Interviewer: The target is a flavin-nucleotide-binding protein from Coriobacteriia: MAVMPKEVQDAFNQMKNVVLATSTPDGVPNVDPMGMKKVIDAETVYISDQFFNKTLANLKENQKVAITFWGDEGAYQIHGTATYINEGEQFEELKAWVDGCFAAMGAPITAKGGVLVHVDELFTCLPGPNAGAKLA

The starting nanobody, numbered sequentially along its chain, is: EVQLVESGGGLVQPGGSLTLSCAASGFTETSFLMAWYRQAPGKKRELVAGIMSWGLTRYDDSVKGRFTISRDNAKNSVYLQMNSLRAEDTAVYYCAREDPRRIYKLELVWGQGTLVTVSS

The predicted pose of the binder on its target:
């Protein structure tokens, strides 16, 4: 169980994309860049599903995920546990945000679901003497 | 506090070109959505073009092929290149982005607008 420092939460929100890693139960990896994402709270991030394919299939059988994101001022990796949602009050609120963004730009794209990722461990990925160190 | 400032409007002949710029200040987050809207006299404010932080773009049919939206995330800026301008493009053009103070609902922050007049 890990709490993201404010700077990490800000970095997650500010990055253009984050990369979500999933795998089959026997370890076949899959990675995809994800743009529609935001921090929910200090322990949880959200990634919206408009076009998941292999990612969704993996999440049905293996809820362990990793997320990496980086910029000029930081590079991070989250190890987390994923919960896929496609109904309920929280999902409907997040869907309204996503669908609102696409509607505001005139795109006929809507959220099918999304992934709540509970942060289990947080690491720095910056080069240097502490590369790969656990932050929380 | 938070501000969107448009520039680049003016008077131009039909067939001419203009580049609109929108600079955002007072925001700490890269916006997810940035967009250009326009409002002609007697009409509602309407979407011209939108761009997501990862580069997905959408255009109103009336400007498709003539206008190009782009953004510079590092400068927190959005641009509209307007080519082959027509009289019906005459409007006040507004820059918009999502309100960072809303977590679960999209609301837009607006600039003050820049006038584009296409006339002989």
């Amino acid at each position: 169980m890990a709490v993201m420092p404010k700077e990490v939460q800000d970095a997650f929100n500010q990055m253009k994309n984050v990369v979500l890693a999933t795998s089959t139960p026997d370890g076949v990896p899959n990675v995809d860049p994800m743009g529609m994402k935001k921090v929910i709270d200090a322990e949880t991030v959200y990634i919206s599903d408009q076009f998941f394919n292999k990612t969704l299939a993996n999440l049905k059988e293996n809820q362990k995920v990793a997320i990496t994101f980086w910029g000029d001022e930081g590079a991070y990796q989250i190890h987390g546990t994923a919960t896929y949602i496609n109904e309920g009050e929280q999902f409907e609120e997040l869907k309204a945000w996503v669908d609102g963004c696409f509607a505001a730009m005139g795109a006929p794209i809507t959220a099918k679901g999304g992934v709540l990722v509970h942060v289990d461990e947080l690491f720095t990925c910056l080069p240097g003497p502490n590369a790969g160190a656990k932050l929380a | 506090e938070v501000q969107l400032v448009e520039s680049g409007g003016g008077l131009v002949q039909p067939g001419g070109s203009l580049t609109l710029s929108c600079a955002a200040s007072g925001f700490t987050e890269t916006s997810f959505l940035m967009a250009w809207y326009r409002q002609a006299p007697g009409k509602k404010r309407e979407l011209v073009a939108g761009i997501m932080s990862w580069g997905l773009t959408r255009y109103d049919d009336s400007v498709k092929g003539r206008f190009t939206i782009s953004r510079d995330n590092a400068k927190n800026s959005v641009y509209l290149q307007m080519n082959s301008l027509r009289a019906e493009d005459t409007a006040v053009y507004y820059c918009a982005r999502e309100d960072p103070r809303r977590i679960y609902k999209l609301e837009l922050v607006w600039g003050q607008g820049t006038l584009v007049t296409v006339s002989s």

Designer: Every structure and binding outcome here is a computed prediction, not a measurement.

Interviewer: Would Trp54Tyr/Tyr104Pro in the nanobody be a gain or a loss for binding?

Designer: A predicted loss. Trp54 in CDR2 lies against the target's Gly35, Met36 and Phe102, and Tyr104 in CDR3 against its Glu93 and Leu94. With both swapped, the nanobody has no reliable placement, and neither swap can be singled out.

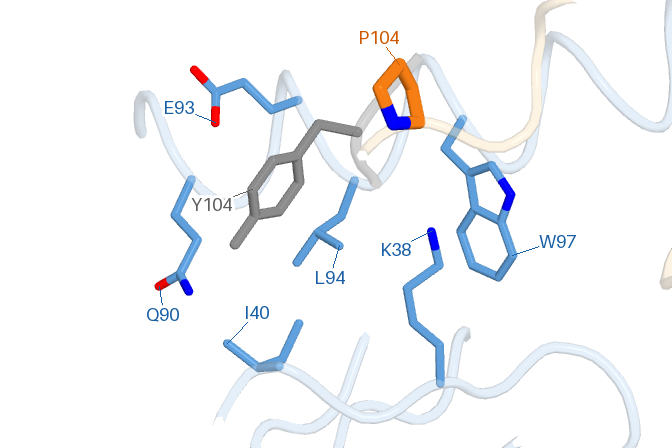
Tyr104Pro is overlaid on the earlier pose, with the old side chain gray, the new one orange, and target residues, including Glu93 and Leu94, blue. Here and below, any dashes link polar atoms that lie close in one sampled model; some don't hold up in repeat predictions, and the text doesn't count them.

Interviewer: Which binds more tightly, the Leu106Phe variant or the starting design?

Designer: The variant, by prediction, so it becomes the working design. This CDR3 leucine touches the target's Gly100 and Cys101; phenylalanine also reaches Trp97 and Ala104, probably because its ring covers more of that helix. The nanobody's Glu98 also gains a hydrogen bond to target Trp97, and its Arg102 a backbone hydrogen bond to target Lys38.

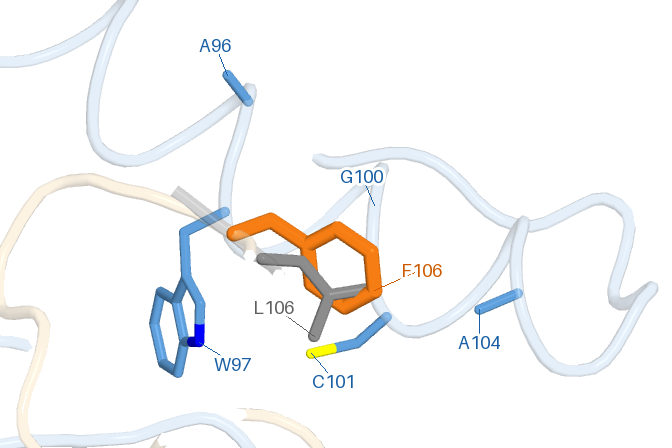
Leu106Phe is shown beside target Trp97, Gly100, Cys101 and Ala104.

Interviewer: Does the Thr28Ser variant hold on as well as before?

Designer: About as well, in the model. The backbone hydrogen bond from this CDR1 position to target Gln14 disappears, suggesting it matters little. The working design keeps threonine.

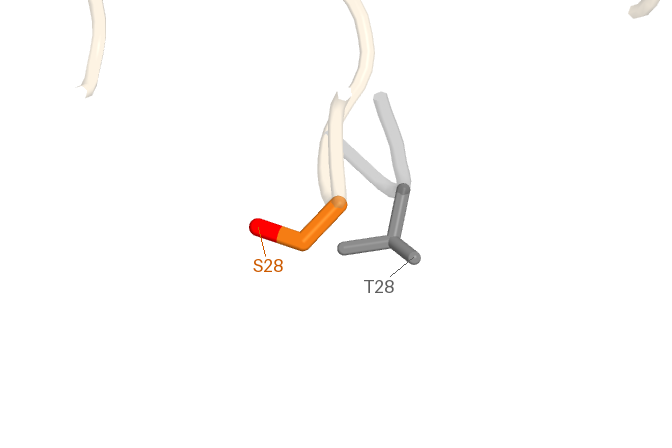
Thr28Ser is shown with the old binder overlaid on the new pose and no target residue close enough to draw.

Interviewer: Is Thr57Tyr worse at binding than the working design?

Designer: No, it's predicted to be better, and it carries forward. Either residue at this CDR2 position only grazes target Met105. The nanobody's Met52 picks up contact with target Phe102, but the tyrosine's own contacts don't explain the gain.

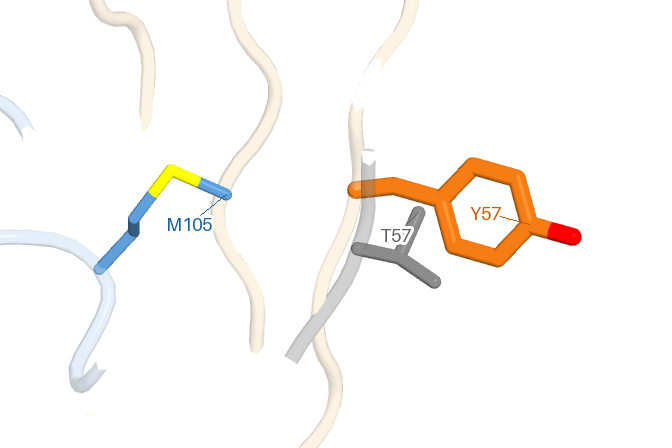
Thr57Tyr is shown near target Met105.

Interviewer: Your verdict on Lys105Ile: a help, a hindrance or neither?

Designer: A predicted hindrance. This CDR3 lysine only brushes target Trp97, and isoleucine makes no lasting contact. The nanobody's Tyr104 gains a hydrogen bond to target Glu89, but its Glu98 and Arg102 lose theirs to target Trp97 and Lys38, so the loop may shift.

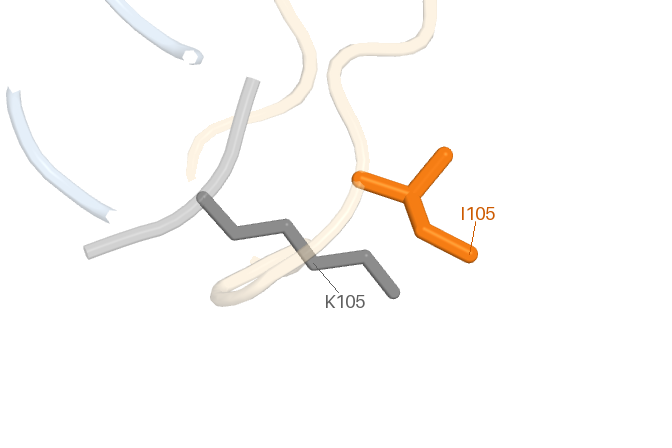
Lys105Ile is shown with the old binder overlaid on the new pose and no target residue within drawing range.

Interviewer: Would Tyr104Leu be a gain or a loss?

Designer: A large predicted loss. In the working design, the tyrosine hydrogen-bonds to target Gln90 and rests against it, Glu93 and Leu94. Leucine keeps the latter contacts but misses Gln90, suggesting that the ring's reach and hydroxyl matter.

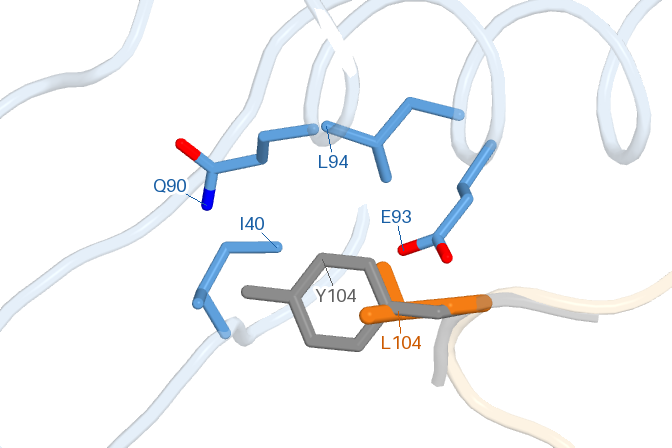
Tyr104Leu is shown with target Ile40, Gln90, Glu93 and Leu94.

Interviewer: Which binds more tightly, Leu33Gly/Tyr104Met or the working design?

Designer: The working design, by a wide computed margin. Leu33 in CDR1 normally meets target Cys101, Ala104 and Met105. The variant gives up that side chain along with the tyrosine that bonds to target Gln90, and no convincing complex emerges. The blame can't be divided here.

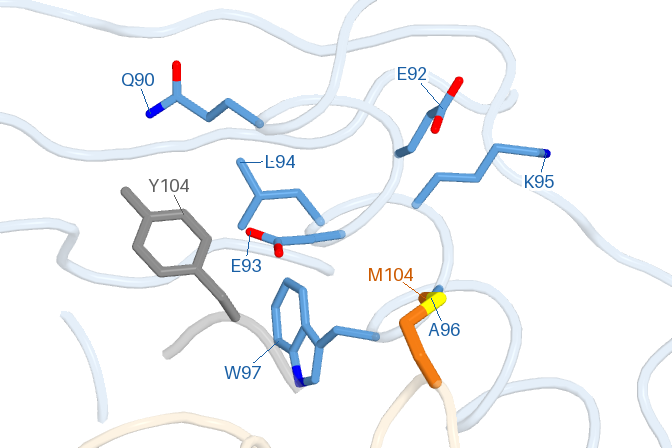
Tyr104Met is overlaid on the earlier pose near target Gln90, Glu93 and Leu94.

Interviewer: Does Trp54Ser/Glu98Phe hold on as well as the working design?

Designer: No, its predicted hold is far weaker. Trp54 had been against target Lys16, Gly35 and Phe102, while Glu98 bonded to target Trp97 and touched Cys101. The variant's position is uncertain; losing the large ring, the hydrogen bond or both could be responsible.

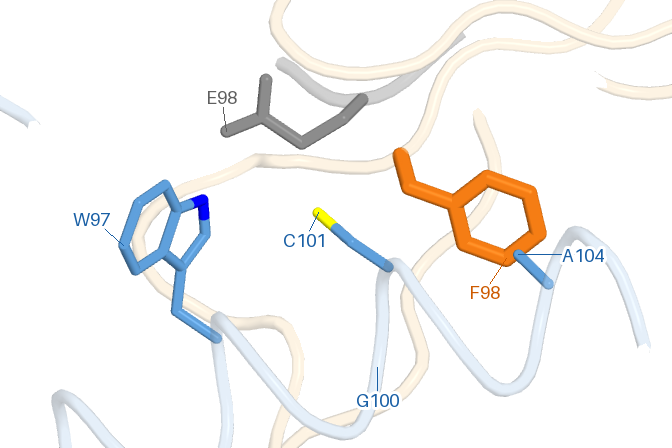
Glu98Phe is overlaid on the earlier pose beside target Trp97 and Cys101.

Interviewer: Is Arg58Tyr worse at binding?

Designer: Yes, far worse, as modelled. This CDR2 arginine runs along target Met105, Gly106 and Ala107, hydrogen-bonding to the Gly106 backbone. Tyrosine loses that bond and the Ala107 contact. A long, flexible hydrogen-bond donor seems to suit the spot where the helix ends.

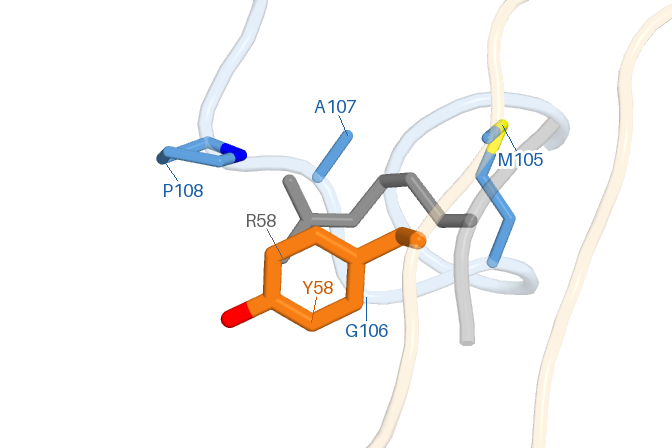
Arg58Tyr is shown with target Met105, Gly106, Ala107 and Pro108.

Interviewer: Is Ser53Ile/Arg102Lys a help, a hindrance or neither?

Designer: A predicted help, and both swaps join the working design. In CDR2, serine skims target Lys16 and Lys37, whereas isoleucine lightly touches target Asn13 through Lys16 and Gly35. In CDR3, lysine keeps arginine's backbone bond to target Lys38. These contacts offer no clear explanation, and neither swap is tested alone.

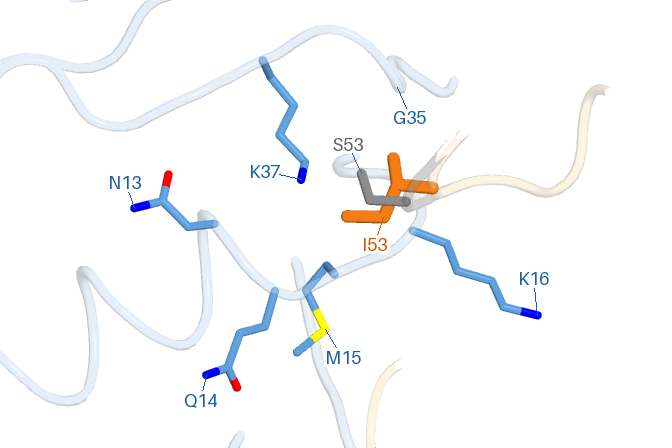
Ser53Ile is shown near target Asn13 through Lys16, Gly35 and Lys37.

Interviewer: Would Arg58Ile/Phe106Trp be a gain or a loss?

Designer: A large computed loss, with no dependable placement. Isoleucine cannot supply arginine's hydrogen bond to target Gly106, and tryptophan might crowd target Trp97, Gly100 and Cys101, where phenylalanine fits. Their separate effects are unknown.

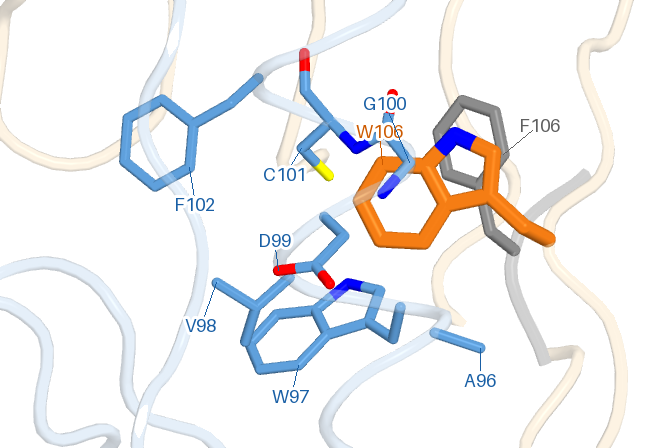
Phe106Trp is overlaid on the earlier pose beside target Trp97, Gly100 and Cys101.

Interviewer: Compare Leu33Gly alone with the working design: which binds more tightly?

Designer: The prediction strongly favors the working design. Glycine has no side chain to lay against target Cys101, Ala104 and Met105, and the variant finds no clear binding position. Covering that nonpolar patch appears important.

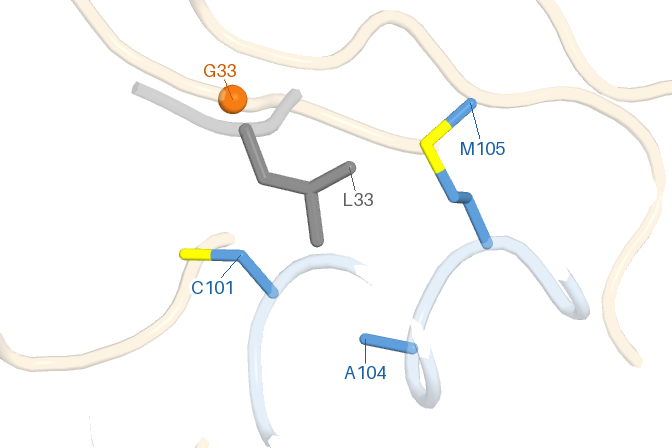
Leu33Gly is overlaid on the earlier pose with target Cys101, Ala104 and Met105.

Interviewer: Does Trp54Glu still hold on as well?

Designer: No, it's expected to hold far less well. Tryptophan spans target Lys16, Gly35, Met36 and Phe102; with glutamate, the complex can't be modelled reliably. A smaller, charged side chain probably suits this mostly nonpolar surface poorly, despite the nearby lysine.

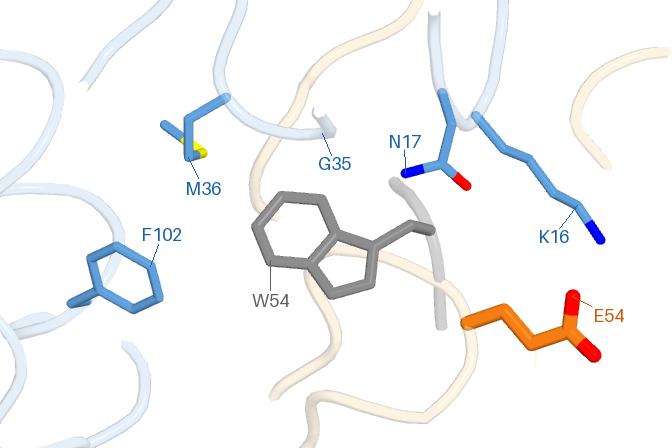
Trp54Glu is overlaid on the earlier pose near target Lys16, Gly35, Met36 and Phe102.

Interviewer: Is Gly50Asp worse than the working design?

Designer: Yes, predicted binding is far worse. This CDR2 glycine just grazes target Met105, and the variant has no trustworthy placement. There may be no room for a side chain, particularly a charged one.

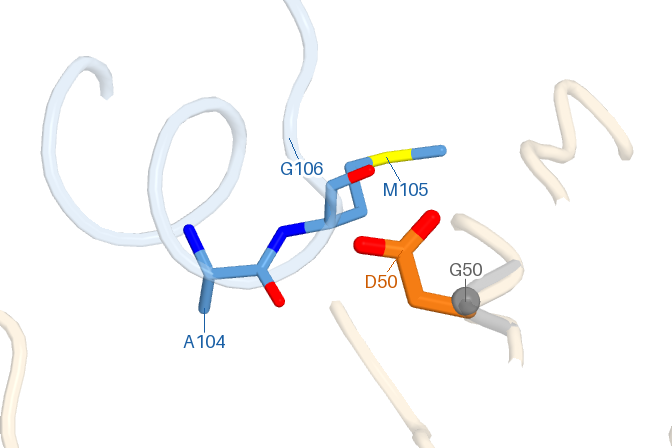
Gly50Asp is overlaid on the earlier pose beside target Ala104, Met105 and Gly106.

Interviewer: What's your verdict on Ile51Asn?

Designer: A major predicted hindrance, leaving the binding position unresolved. This CDR2 isoleucine hardly meets target Met105, so direct contacts don't explain it. It may support the loop from within, a job polar asparagine would do poorly.

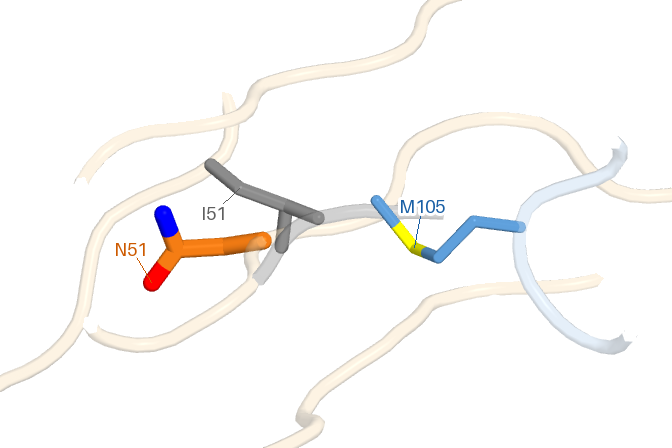
Ile51Asn is shown near target Met105.

Interviewer: Would Arg58Leu be a gain or a loss?

Designer: A large predicted loss, with no settled pose. Like tyrosine and isoleucine here, leucine lacks the charged tip that arginine can offer the target's Gly106 backbone. Nonpolar bulk seems no substitute.

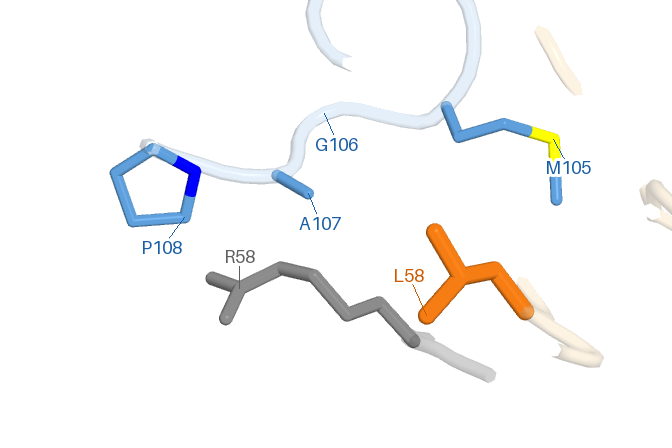
Arg58Leu is shown with target Met105 through Pro108.

Interviewer: Which binds more tightly, Phe32Val or the working design?

Designer: The variant, by prediction, so the swap is kept. This CDR1 phenylalanine touches target Lys37 and Trp97; valine touches Met36 and Trp97, while the nanobody's Trp54 loses contact with target Lys16. A compact nonpolar side chain may simply fit better.

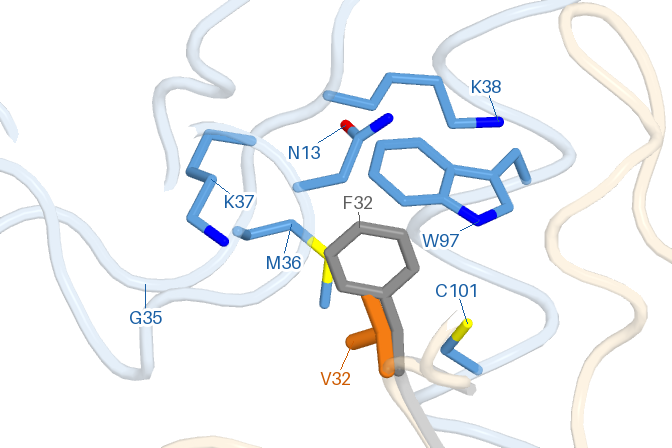
Phe32Val is shown among target residues including Met36, Lys37 and Trp97.

Interviewer: Which design is best overall?

Designer: The one carrying Phe32Val/Ser53Ile/Thr57Tyr/Arg102Lys/Leu106Phe. It is predicted to bind far better than the start, with a confidently modelled interface: EVQLVESGGGLVQPGGSLTLSCAASGFTETSVLMAWYRQAPGKKRELVAGIMIWGLYRYDDSVKGRFTISRDNAKNSVYLQMNSLRAEDTAVYYCAREDPRKIYKFELVWGQGTLVTVSS

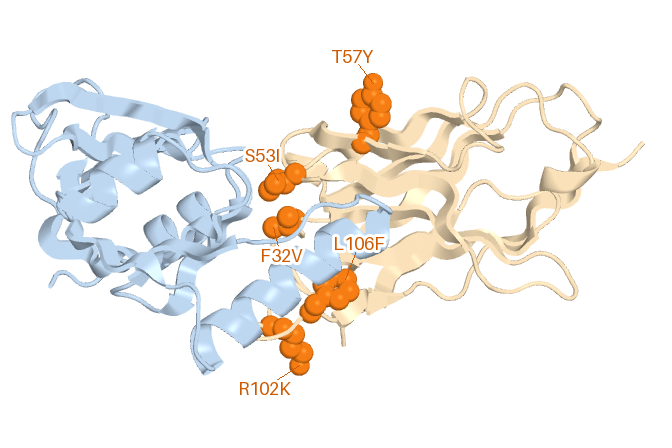
The whole final complex shows the target in pale blue and the nanobody in pale orange, with side chains that differ from the start as orange spheres.

Interviewer: What does this target want from a binder?

Designer: The predictions favor nonpolar cover over the target helix from Trp97 to Met105 and around its Met36. The nanobody supplies it through compact Val32, aromatic Trp54 and Phe106, and Leu33, Leu47, Met52 and Leu56.

They also favor hydrogen bonds around that patch: Arg58 to the target's Gly106 backbone, Tyr104 to its Gln90, Glu98 to its Trp97, and framework Tyr37 to its Ala104 backbone. The nanobody's backbone at positions 102 and 103 bonds to target Lys38.

They argue against removing the nanobody's Leu33 side chain, placing acidic residues at its positions 50 or 54, or trading its Arg58 or Tyr104 for plain nonpolar bulk. Even its Ile51 and Lys105 deserve caution, since a residue that scarcely meets the target can still matter to predicted binding.